The target was a DUF3892 domain-containing protein from Pasteurellaceae.

Target sequence (residues cited without a prefix): MRTVKQLIREAMMEEEMNKPDIYIYKVKYDDNNAIARLKVKFTKPSLSKEFDLSRDLIVSMLNTGKLSIKTRIYKNGKWIDGDDVSLYGDKFITTDGNGKKTDNLGNLPKF

Starting antibody Fv (heavy chain H: and light chain L:, each numbered sequentially): VH: QVQLVQSGAEVKKPGASVKVSCKASGYNISYSNLNWMRQAPGQGLEWMGWINKAFEAEKYADKFQGRVTFTLDTSISTAYMELSRLRSDDTAVYYCARYSARTRGALDYWGQGTLVTVSS VL: DVVMTQSPLSLPVTLGQPASISCRSSQSLLTSDGKSLLHWYLQKPGQSPQLLIYKGSHRFSGVPDRFSGSGSGTDFTLKISRVEAEDVGVYYCMQGLKIPDTFGQGTKLEIK

Predicted starting complex, target first:
Amino acid sequence: MRTVKQLIREAMMEEEMNKPDIYIYKVKYDDNNAIARLKVKFTKPSLSKEFDLSRDLIVSMLNTGKLSIKTRIYKNGKWIDGDDVSLYGDKFITTDGNGKKTDNLGNLPKF
Amino acid sequence: QVQLVQSGAEVKKPGASVKVSCKASGYNISYSNLNWMRQAPGQGLEWMGWINKAFEAEKYADKFQGRVTFTLDTSISTAYMELSRLRSDDTAVYYCARYSARTRGALDYWGQGTLVTVSS
Amino acid sequence: DVVMTQSPLSLPVTLGQPASISCRSSQSLLTSDGKSLLHWYLQKPGQSPQLLIYKGSHRFSGVPDRFSGSGSGTDFTLKISRVEAEDVGVYYCMQGLKIPDTFGQGTKLEIK
């Protein structure tokens, strides 16, 4: 069984059919409305089981400049790709290209 | 402001090794993929590989596999490229540059370059 | 390896006139979201390369709007609407889709 760290390294080493490397499905916020945890799936070699990852790990993955992350949402009976996930100020996780110094992944389900 | 500052020029004999440093400021060097390129006199750019300290990962272009090592000392925000068993055709300007988080593999900031001359 | 081919390799231009540089890749650089991982750099005389255009058409911060990129898949073009003296140097395209990253041969732009 591959560890999360192995899956990240493999994503960094491989180019796959132009798909995102990671999908984010759900978010958990702390008492200060900052993102604390995220539910994700890796896309390679195929769609993985769900993993519960820390905020800091997602920030580290985005900082590589190599990995592509999108939200994924369930709409009208099917899963569709959401928005690209990026960093504002090297640390705030956002789908808002003109973001503020705050985390923002839109209306993803909470857990 | 992001800045990458490299060590000074070096003159080496064939068979020796060289270690070039690249000091980062304005961001956390351990999180990005830091790339190394070289440019022989009058020639184009050649990618040598990258290192990412946070994920303990490195990639070397096949041409350099076995002769090049990338390391990173986070305490002084400095990356190193060491090339061994130098040959005269390793004479080049060596550059460090980082991938940008938003550009998916574009090299947004480059060091100033380090000339390494290999001659008898 | 993805081969990147630039033309022309030498481009003498009259000051104030437009310039156009072509880059062709041996494989498609298109991703599933419709963007191409093709980047353009300028290396001015005696300097390190600097990023101009990323993902085919996006200007990097601080790059004048006289620079534009177009194309998709395998065929890409960098255009300068009005060449200025500071634009002299060697232009490189680079693909970032497949390992190893590869550069074109360079296009030397000169004022004639």
């Amino acid at each position: 069984m591959r560890t999360v760290k192995q899956l990240i390294r493999e994503a960094m080493m491989e180019e796959e059919m132009n798909k995102p490397d990671i999908y984010i499905y759900k978010v958990k916020y702390d008492d200060n409305n900052a993102i604390a945890r995220l539910k994700v799936k890796f896309t390679k070699p195929s769609l993985s089981k769900e993993f519960d990852l820390s905020r800091d790990l997602i920030v580290s993955m985005l900082n590589t400049g190599k990995l592509s992350i999108k939200t994924r949402i369930y709409k009208n009976g099917k899963w569709i790709d959401g928005d690209d996930v990026s960093l504002y100020g090297d640390k705030f996780i956002t789908t808002d290209g003109n973001g503020k110094k705050t985390d923002n992944l839109g209306n993803l389900p909470k857990f | 402001q992001v800045q990458l500052v490299q060590s000074g020029a070096e003159v080496k004999k064939p068979g020796a090794s060289v270690k070039v440093s690249c000091k980062a400021s304005g961001y956390n060097i351990s999180y990005s993929n830091l790339n190394w390129m070289r440019q022989a006199p009058g020639q184009g750019l050649e990618w040598m590989g990258w290192i990412n300290k946070a994920f303990e990962a490195e990639k070397y272009a096949d041409k350099f596999q076995g002769r090049v090592t990338f390391t990173l000392d986070t305490s002084i925000s400095t990356a190193y490229m060491e090339l061994s068993r130098l040959r005269s055709d390793d004479t080049a300007v060596y550059y460090c540059a980082r991938y940008s988080a938003r550009t998916r593999g574009a090299l947004d900031y480059w060091g100033q370059g380090t000339l390494v001359t290999v001659s008898s | 390896d993805v081969v990147m081919t630039q033309s022309p390799l030498s481009l003498p231009v009259t000051l104030g006139q437009p310039a156009s540089i072509s880059c062709r890749s041996s494989q498609s650089l298109l991703t599933s979201d419709g963007k191409s991982l093709l980047h353009w750099y300028l290396q001015k005389p005696g300097q390190s390369p600097q990023l101009l255009i990323y993902k085919g058409s996006h200007r990097f911060s601080g790059v004048p709007d006289r620079f534009s990129g177009s194309g998709s898949g395998t065929d890409f073009t960098l255009k300068i609407s009005r060449v200025e003296a500071e634009d002299v140097g060697v232009y490189y395209c680079m693909q970032g889709l497949k390992i190893p990253d590869t550069f074109g041969q360079g296009t030397k732009l000169e004022i004639k």

Every structure and binding outcome here came from prediction, and nothing was measured.

The first mutant was H:p.Asn33His/H:p.Ser100Asp/L:p.Leu30Ile. H:Asn33 had rested against Thr64, sharing a backbone hydrogen bond, while H:Ser100 grazed Gly65 and L:Leu30 grazed Asn18. The mutant ranked far lower than the start, which remained the working design. The model could not place it reliably, and no single mutation could be blamed.

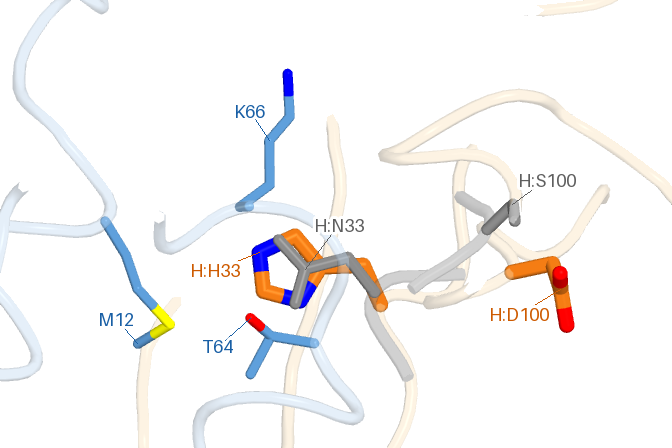
H:p.Asn33His/H:p.Ser100Asp near Met12, Thr64 and Lys66, with old side chains gray, new ones orange and target residues blue. In every panel, a dashed line is a polar contact in that particular model; some don't hold up in repeat predictions, and the text doesn't count them.

L:p.Asp101Arg reversed the charge of a CDR-L3 residue lying just within reach of Lys66. By the model, this mutant was much less likely to bind. No dependable arrangement emerged, though repulsion between arginine and the target's lysine was a plausible cause.

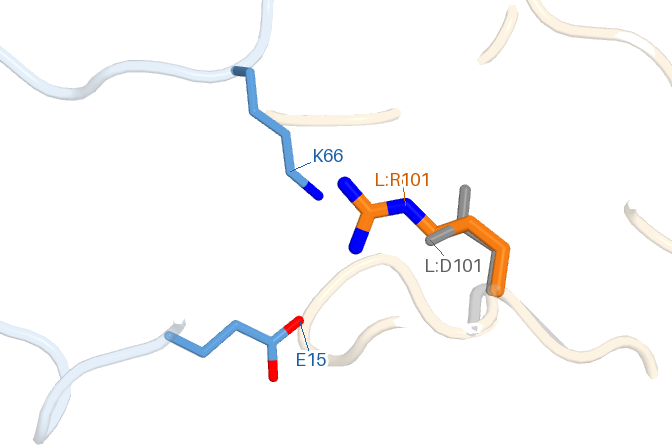
L:p.Asp101Arg overlaid on the earlier pose, beside Glu15 and Lys66.

In CDR-H3, H:p.Tyr99Lys replaced a ring that lay against Gly65 and Lys66. The change was predicted to be strongly deleterious. With the pose uncertain, the likely explanation was that a broad packing surface had given way to a flexible, positive chain next to another lysine.

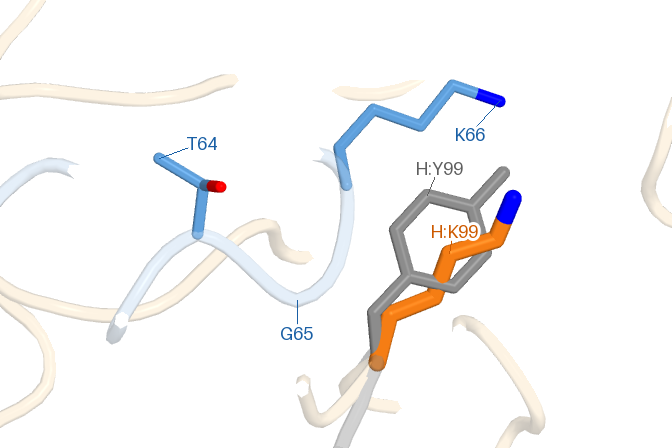
H:p.Tyr99Lys overlaid on the earlier pose, with Thr64, Gly65 and Lys66.

H:p.Ser100Thr added a methyl group to the neighboring serine, which skimmed Gly65. The result was a poorer predicted binder. Threonine only brushed Asn63 and Gly65, but the antibody shifted: H:Tyr31 reached Asp56, while H:Trp50 lost Met13 and H:Phe55 lost Met12. Accommodating the branched side chain may have cost that hydrophobic packing.

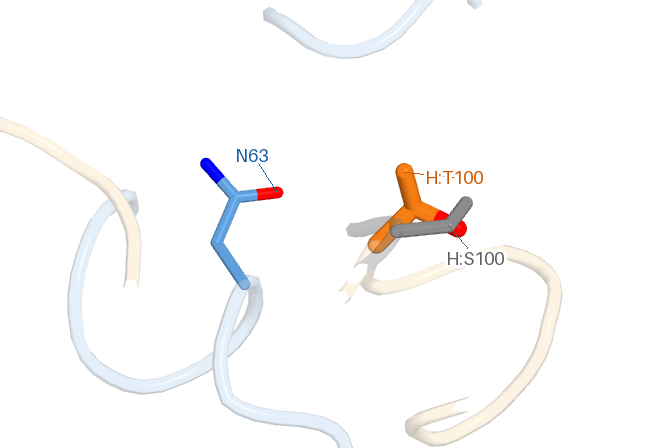
H:p.Ser100Thr near Asn63, with the old binder overlaid on the new pose.

Next came H:p.Phe55Leu/H:p.Lys59Arg/H:p.Tyr99Asp. In CDR-H2, H:Phe55 had nestled among the helical residues Ile8, Met12, Leu57, Ser60, Met61 and Thr64, and H:Lys59 leaned on Met13; H:Tyr99 covered Gly65 and Lys66. The combination ranked far lower and gave no trustworthy pose. Losing either aromatic ring could have been responsible.

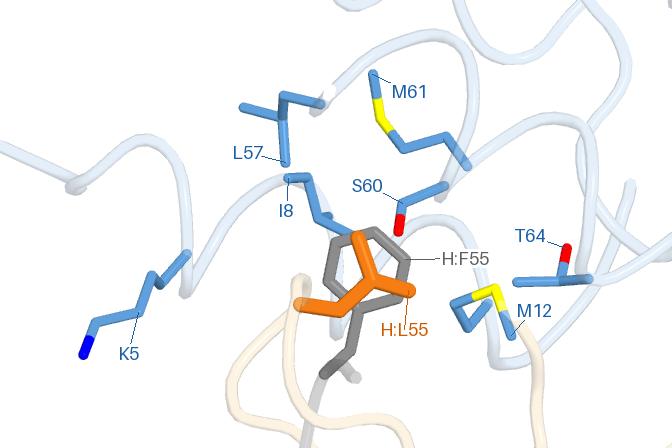
H:p.Phe55Leu among Ile8, Met12, Leu57, Ser60, Met61 and Thor64.

L:p.Leu30Tyr/L:p.Leu97Asn/L:p.Lys98His altered residues with only glancing contacts around Glu15 and Asn18. This set was predicted to destabilize the complex. L:Tyr30 found no steady partner, and the other two merely brushed Glu15. The pose also moved, parting H:Trp50 from Met13 and H:Tyr99 from Gly65, which perhaps outweighed new contacts made by H:Tyr31.

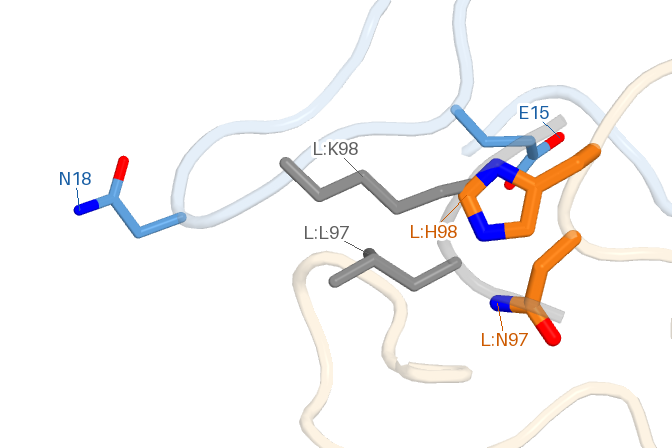
L:p.Leu97Asn/L:p.Lys98His beside Glu15 and Asn18.

H:p.Ala101Pro, still on the starting sequence, changed a CDR-H3 alanine that lightly touched Leu62, Asn63 and Gly65. It was predicted to be beneficial and became the working design. Proline settled against Leu87, while H:Trp50 gained contact with Lys66 and H:Lys59 formed a salt bridge with Glu15. The ring probably supplied nonpolar surface and may also have steadied the loop.

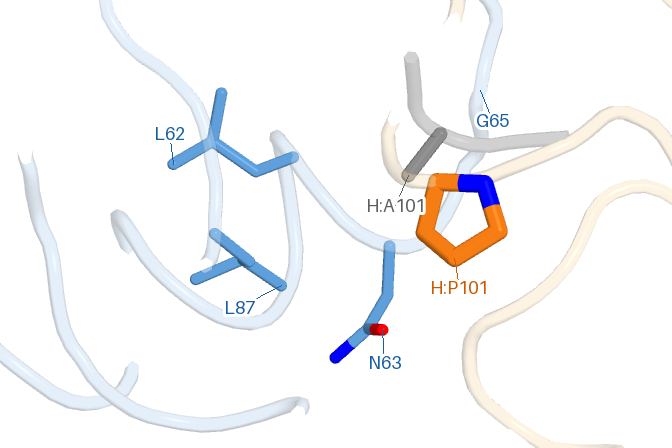
H:p.Ala101Pro with Leu62, Asn63, Gly65 and Leu87.

On that background came H:p.Gly105Glu/L:p.Leu30Arg/L:p.Leu97Arg. H:Gly105 and L:Leu97 had made backbone hydrogen bonds with Gly65 and Met17, respectively, and both leucines met Asn18, L:Leu30 only faintly. The mutant was a far poorer predicted binder, without a reliable placement. A side chain at the glycine may have blocked the close backbone approach, although the arginines could also have mattered.

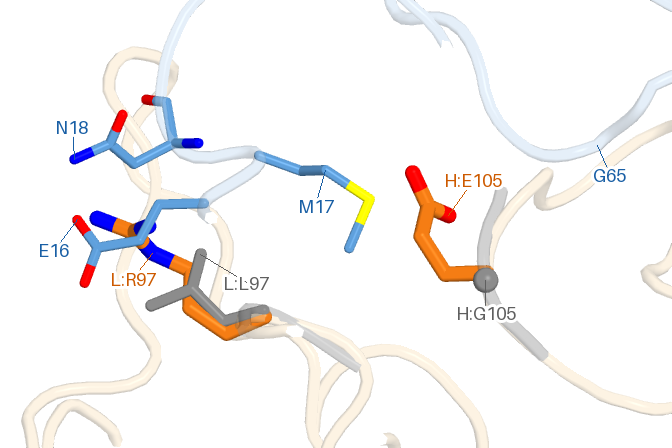
H:p.Gly105Glu/L:p.Leu97Arg overlaid on the earlier pose, near Met17, Asn18 and Gly65.

H:p.Ser32Met/H:p.Phe55Tyr/H:p.Tyr99Ala changed a serine at the edge of Asn63 and Thr64, the phenylalanine between the helices, and the ring over Gly65 and Lys66. The model judged binding much less likely and settled on no clear pose. Removing the H:Tyr99 ring was one suspect; pushing a hydroxyl into the largely nonpolar pocket was another.

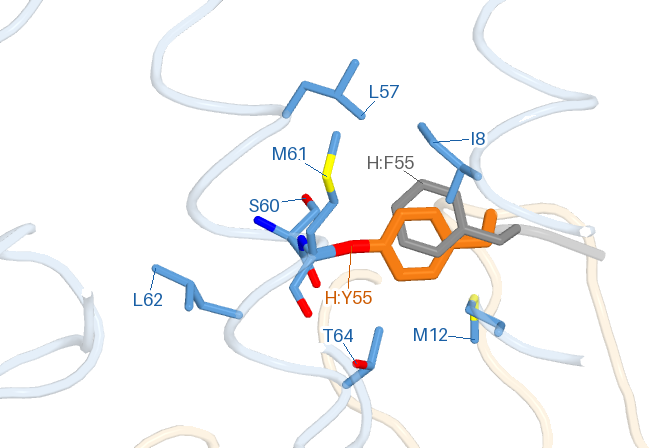
H:p.Phe55Tyr among Ile8, Met12, Leu57, Met61 and Thr64.

H:p.Ser32Thr/H:p.Tyr99Asp/L:p.Leu37Tyr revisited the serine near Asn63 and the tyrosine on Gly65 and Lys66, along with a leucine that grazed Met17. It was predicted to destabilize the complex severely. Its contacts could not be read with confidence, but the result again fitted a need for a ring at H:99.

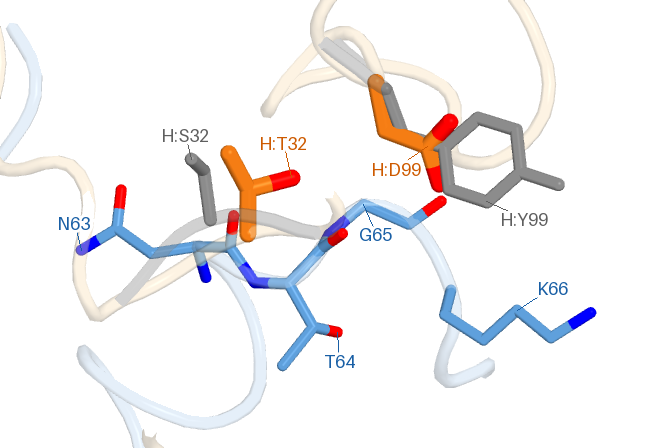
H:p.Ser32Thr/H:p.Tyr99Asp overlaid on the earlier pose, along Asn63 to Lys66.

In H:p.Arg104Pro/L:p.Asp33Tyr/L:p.Leu97Ile, the outgoing arginine had lain along Lys66, Leu67 and Ser68 and bonded to the Met17 backbone. L:Asp33 had paired with Lys70 but sat near the like charge of Asp84, and L:Leu97 held Met17 and Asn18. This mutant ranked higher, and all three mutations joined the working design. H:Pro104 kept Leu67 and Ser68, and L:Ile97 preserved the leucine's contacts. L:Tyr33 spread over Lys19, Pro20 and Lys70 and hydrogen-bonded to Ser68. Broader packing and relief of charge repulsion may have helped, though no mutation was tested alone.

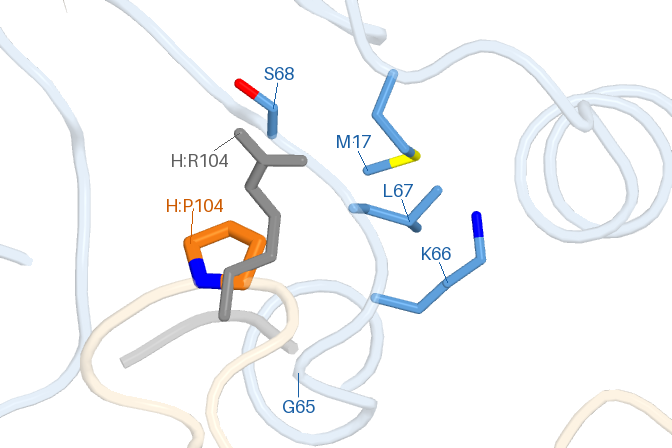
H:p.Arg104Pro with Met17, Lys66, Leu67 and Ser68.

H:p.Asn33Thr/H:p.Tyr99Phe/L:p.Ile99Tyr changed the heavy-chain contacts along Thr64 to Lys66, plus an isoleucine that met Glu15 through packing and a backbone hydrogen bond. The set was predicted to be neutral and was not kept. H:Thr33 bonded to the Thr64 backbone, and H:Phe99 still covered Gly65 and Lys66, suggesting that the hydroxyl there was dispensable. L:Tyr99 added contacts with Met12, Glu14, Met17 and Lys66; the contacts did not explain why no net gain followed.

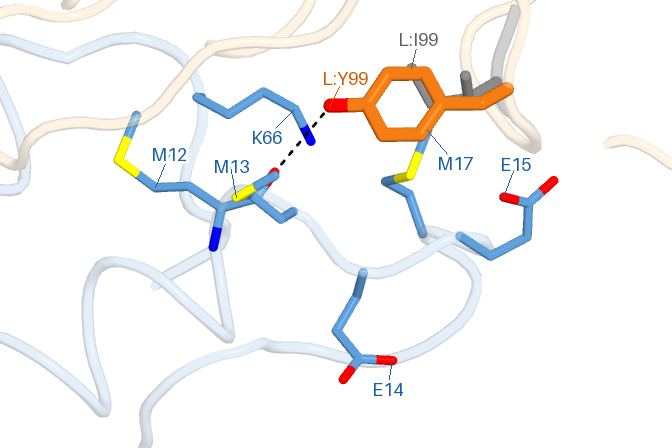
L:p.Ile99Tyr with Met12, Glu14, Glu15, Met17 and Lys66.

H:p.Lys59Phe exchanged the lysine paired with Glu15 for an aromatic residue. It ranked far lower. Phenylalanine reached Met13, but the salt bridge vanished, as did the contacts of H:Trp50 with Lys66, H:Pro104 with Leu67 and L:Ile97 with Asn18. A flexible, positive side chain apparently suited this spot beside the acidic loop better than a rigid ring.

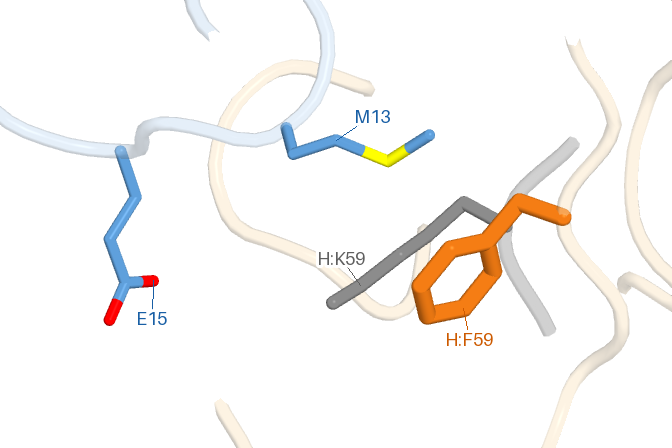
H:p.Lys59Phe beside Met13 and Glu15.

H:p.Tyr31Asp/H:p.Asn33Thr/L:p.Ile99Asp replaced two CDR-H1 residues lying on Asn63 and Thor64, and the isoleucine against Glu15. By the model, it was about as likely to bind as the working design, which stayed unchanged. H:Asp31 hydrogen-bonded to Ser60 and Asn63, H:Thr33 held Thr64, and H:Arg98 gained a salt bridge with Asp90. Placing L:Asp99 near the negative Glu15 may have offset the gains.

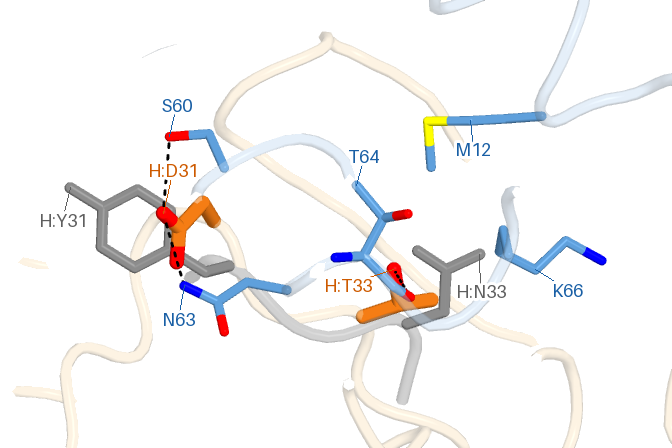
H:p.Tyr31Asp/H:p.Asn33Thr near Ser60, Asn63 and Thr64.

H:p.Ala57Leu/L:p.Ile97Tyr/L:p.Ile99Tyr enlarged an alanine that scarcely reached Met12 and two isoleucines lining Glu15, Met17 and Asn18. The mutant was a better predicted binder and became the working design. H:Leu57 pressed against Arg9, Met12 and Met13. L:Tyr97 lay on Glu16 and hydrogen-bonded to Asn18, while L:Tyr99 bonded to the Met12 backbone and covered Met13 to Glu15, Met17 and Lys66, which H:Trp50 no longer touched. Both tyrosines retained the existing backbone bonds. Fuller packing probably helped, but L:Tyr99 had also appeared in a neutral mutant, and the credit could not be divided.

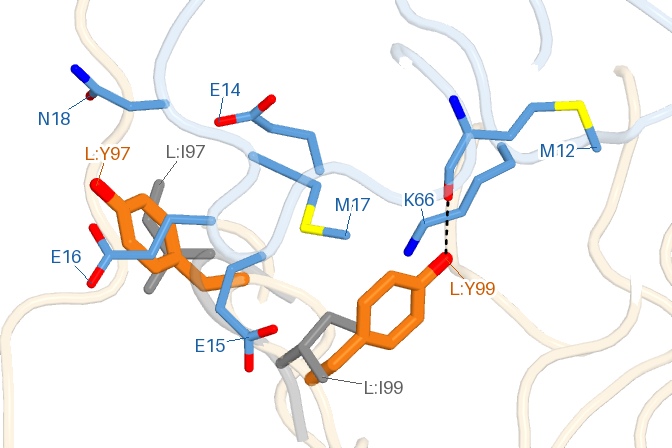
L:p.Ile97Tyr/L:p.Ile99Tyr with Met12, Glu14 to Asn18, and Lys66.

That design was the best overall and ranked far higher than the start, with a confidently predicted interface. It carried H:p.Ala57Leu/H:p.Ala101Pro/H:p.Arg104Pro/L:p.Asp33Tyr/L:p.Leu97Tyr/L:p.Ile99Tyr.

Final sequence: VH: QVQLVQSGAEVKKPGASVKVSCKASGYNISYSNLNWMRQAPGQGLEWMGWINKAFELEKYADKFQGRVTFTLDTSISTAYMELSRLRSDDTAVYYCARYSPRTPGALDYWGQGTLVTVSS VL: DVVMTQSPLSLPVTLGQPASISCRSSQSLLTSYGKSLLHWYLQKPGQSPQLLIYKGSHRFSGVPDRFSGSGSGTDFTLKISRVEAEDVGVYYCMQGYKYPDTFGQGTKLEIK

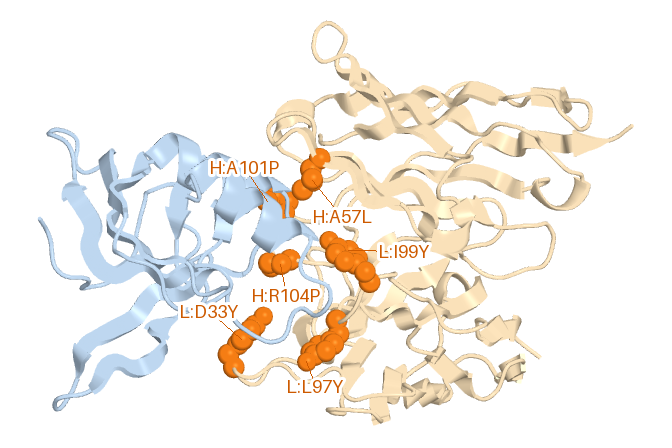
The final complex, with the target pale blue, the binder pale orange and side chains that differ from the start as orange spheres.

For this target, the predictions favored hydrophobic side chains against the helices: H:Phe55 in the pocket, with H:Trp50 and H:Leu57 over Met12 and Met13. Along Thr64 to Lys66, they favored an aromatic ring at H:99 and backbone hydrogen bonds from H:Asn33 and H:Gly105. Proline at H:101, against Leu87, was the only gain traced to a single mutation. Tyrosines at L:33, L:97 and L:99, each introduced alongside other changes, appeared to suit the Glu14 to Pro20 loop by combining packing with hydrogen bonding.

The predictions argued against positive charge at H:99 or L:101 near Lys66, phenylalanine in place of H:Lys59, and threonine at H:100. More tentatively, they favored leaving H:Phe55 and H:Gly105 alone and keeping acidic side chains at L:33 and L:99 away from Asp84 and Glu15.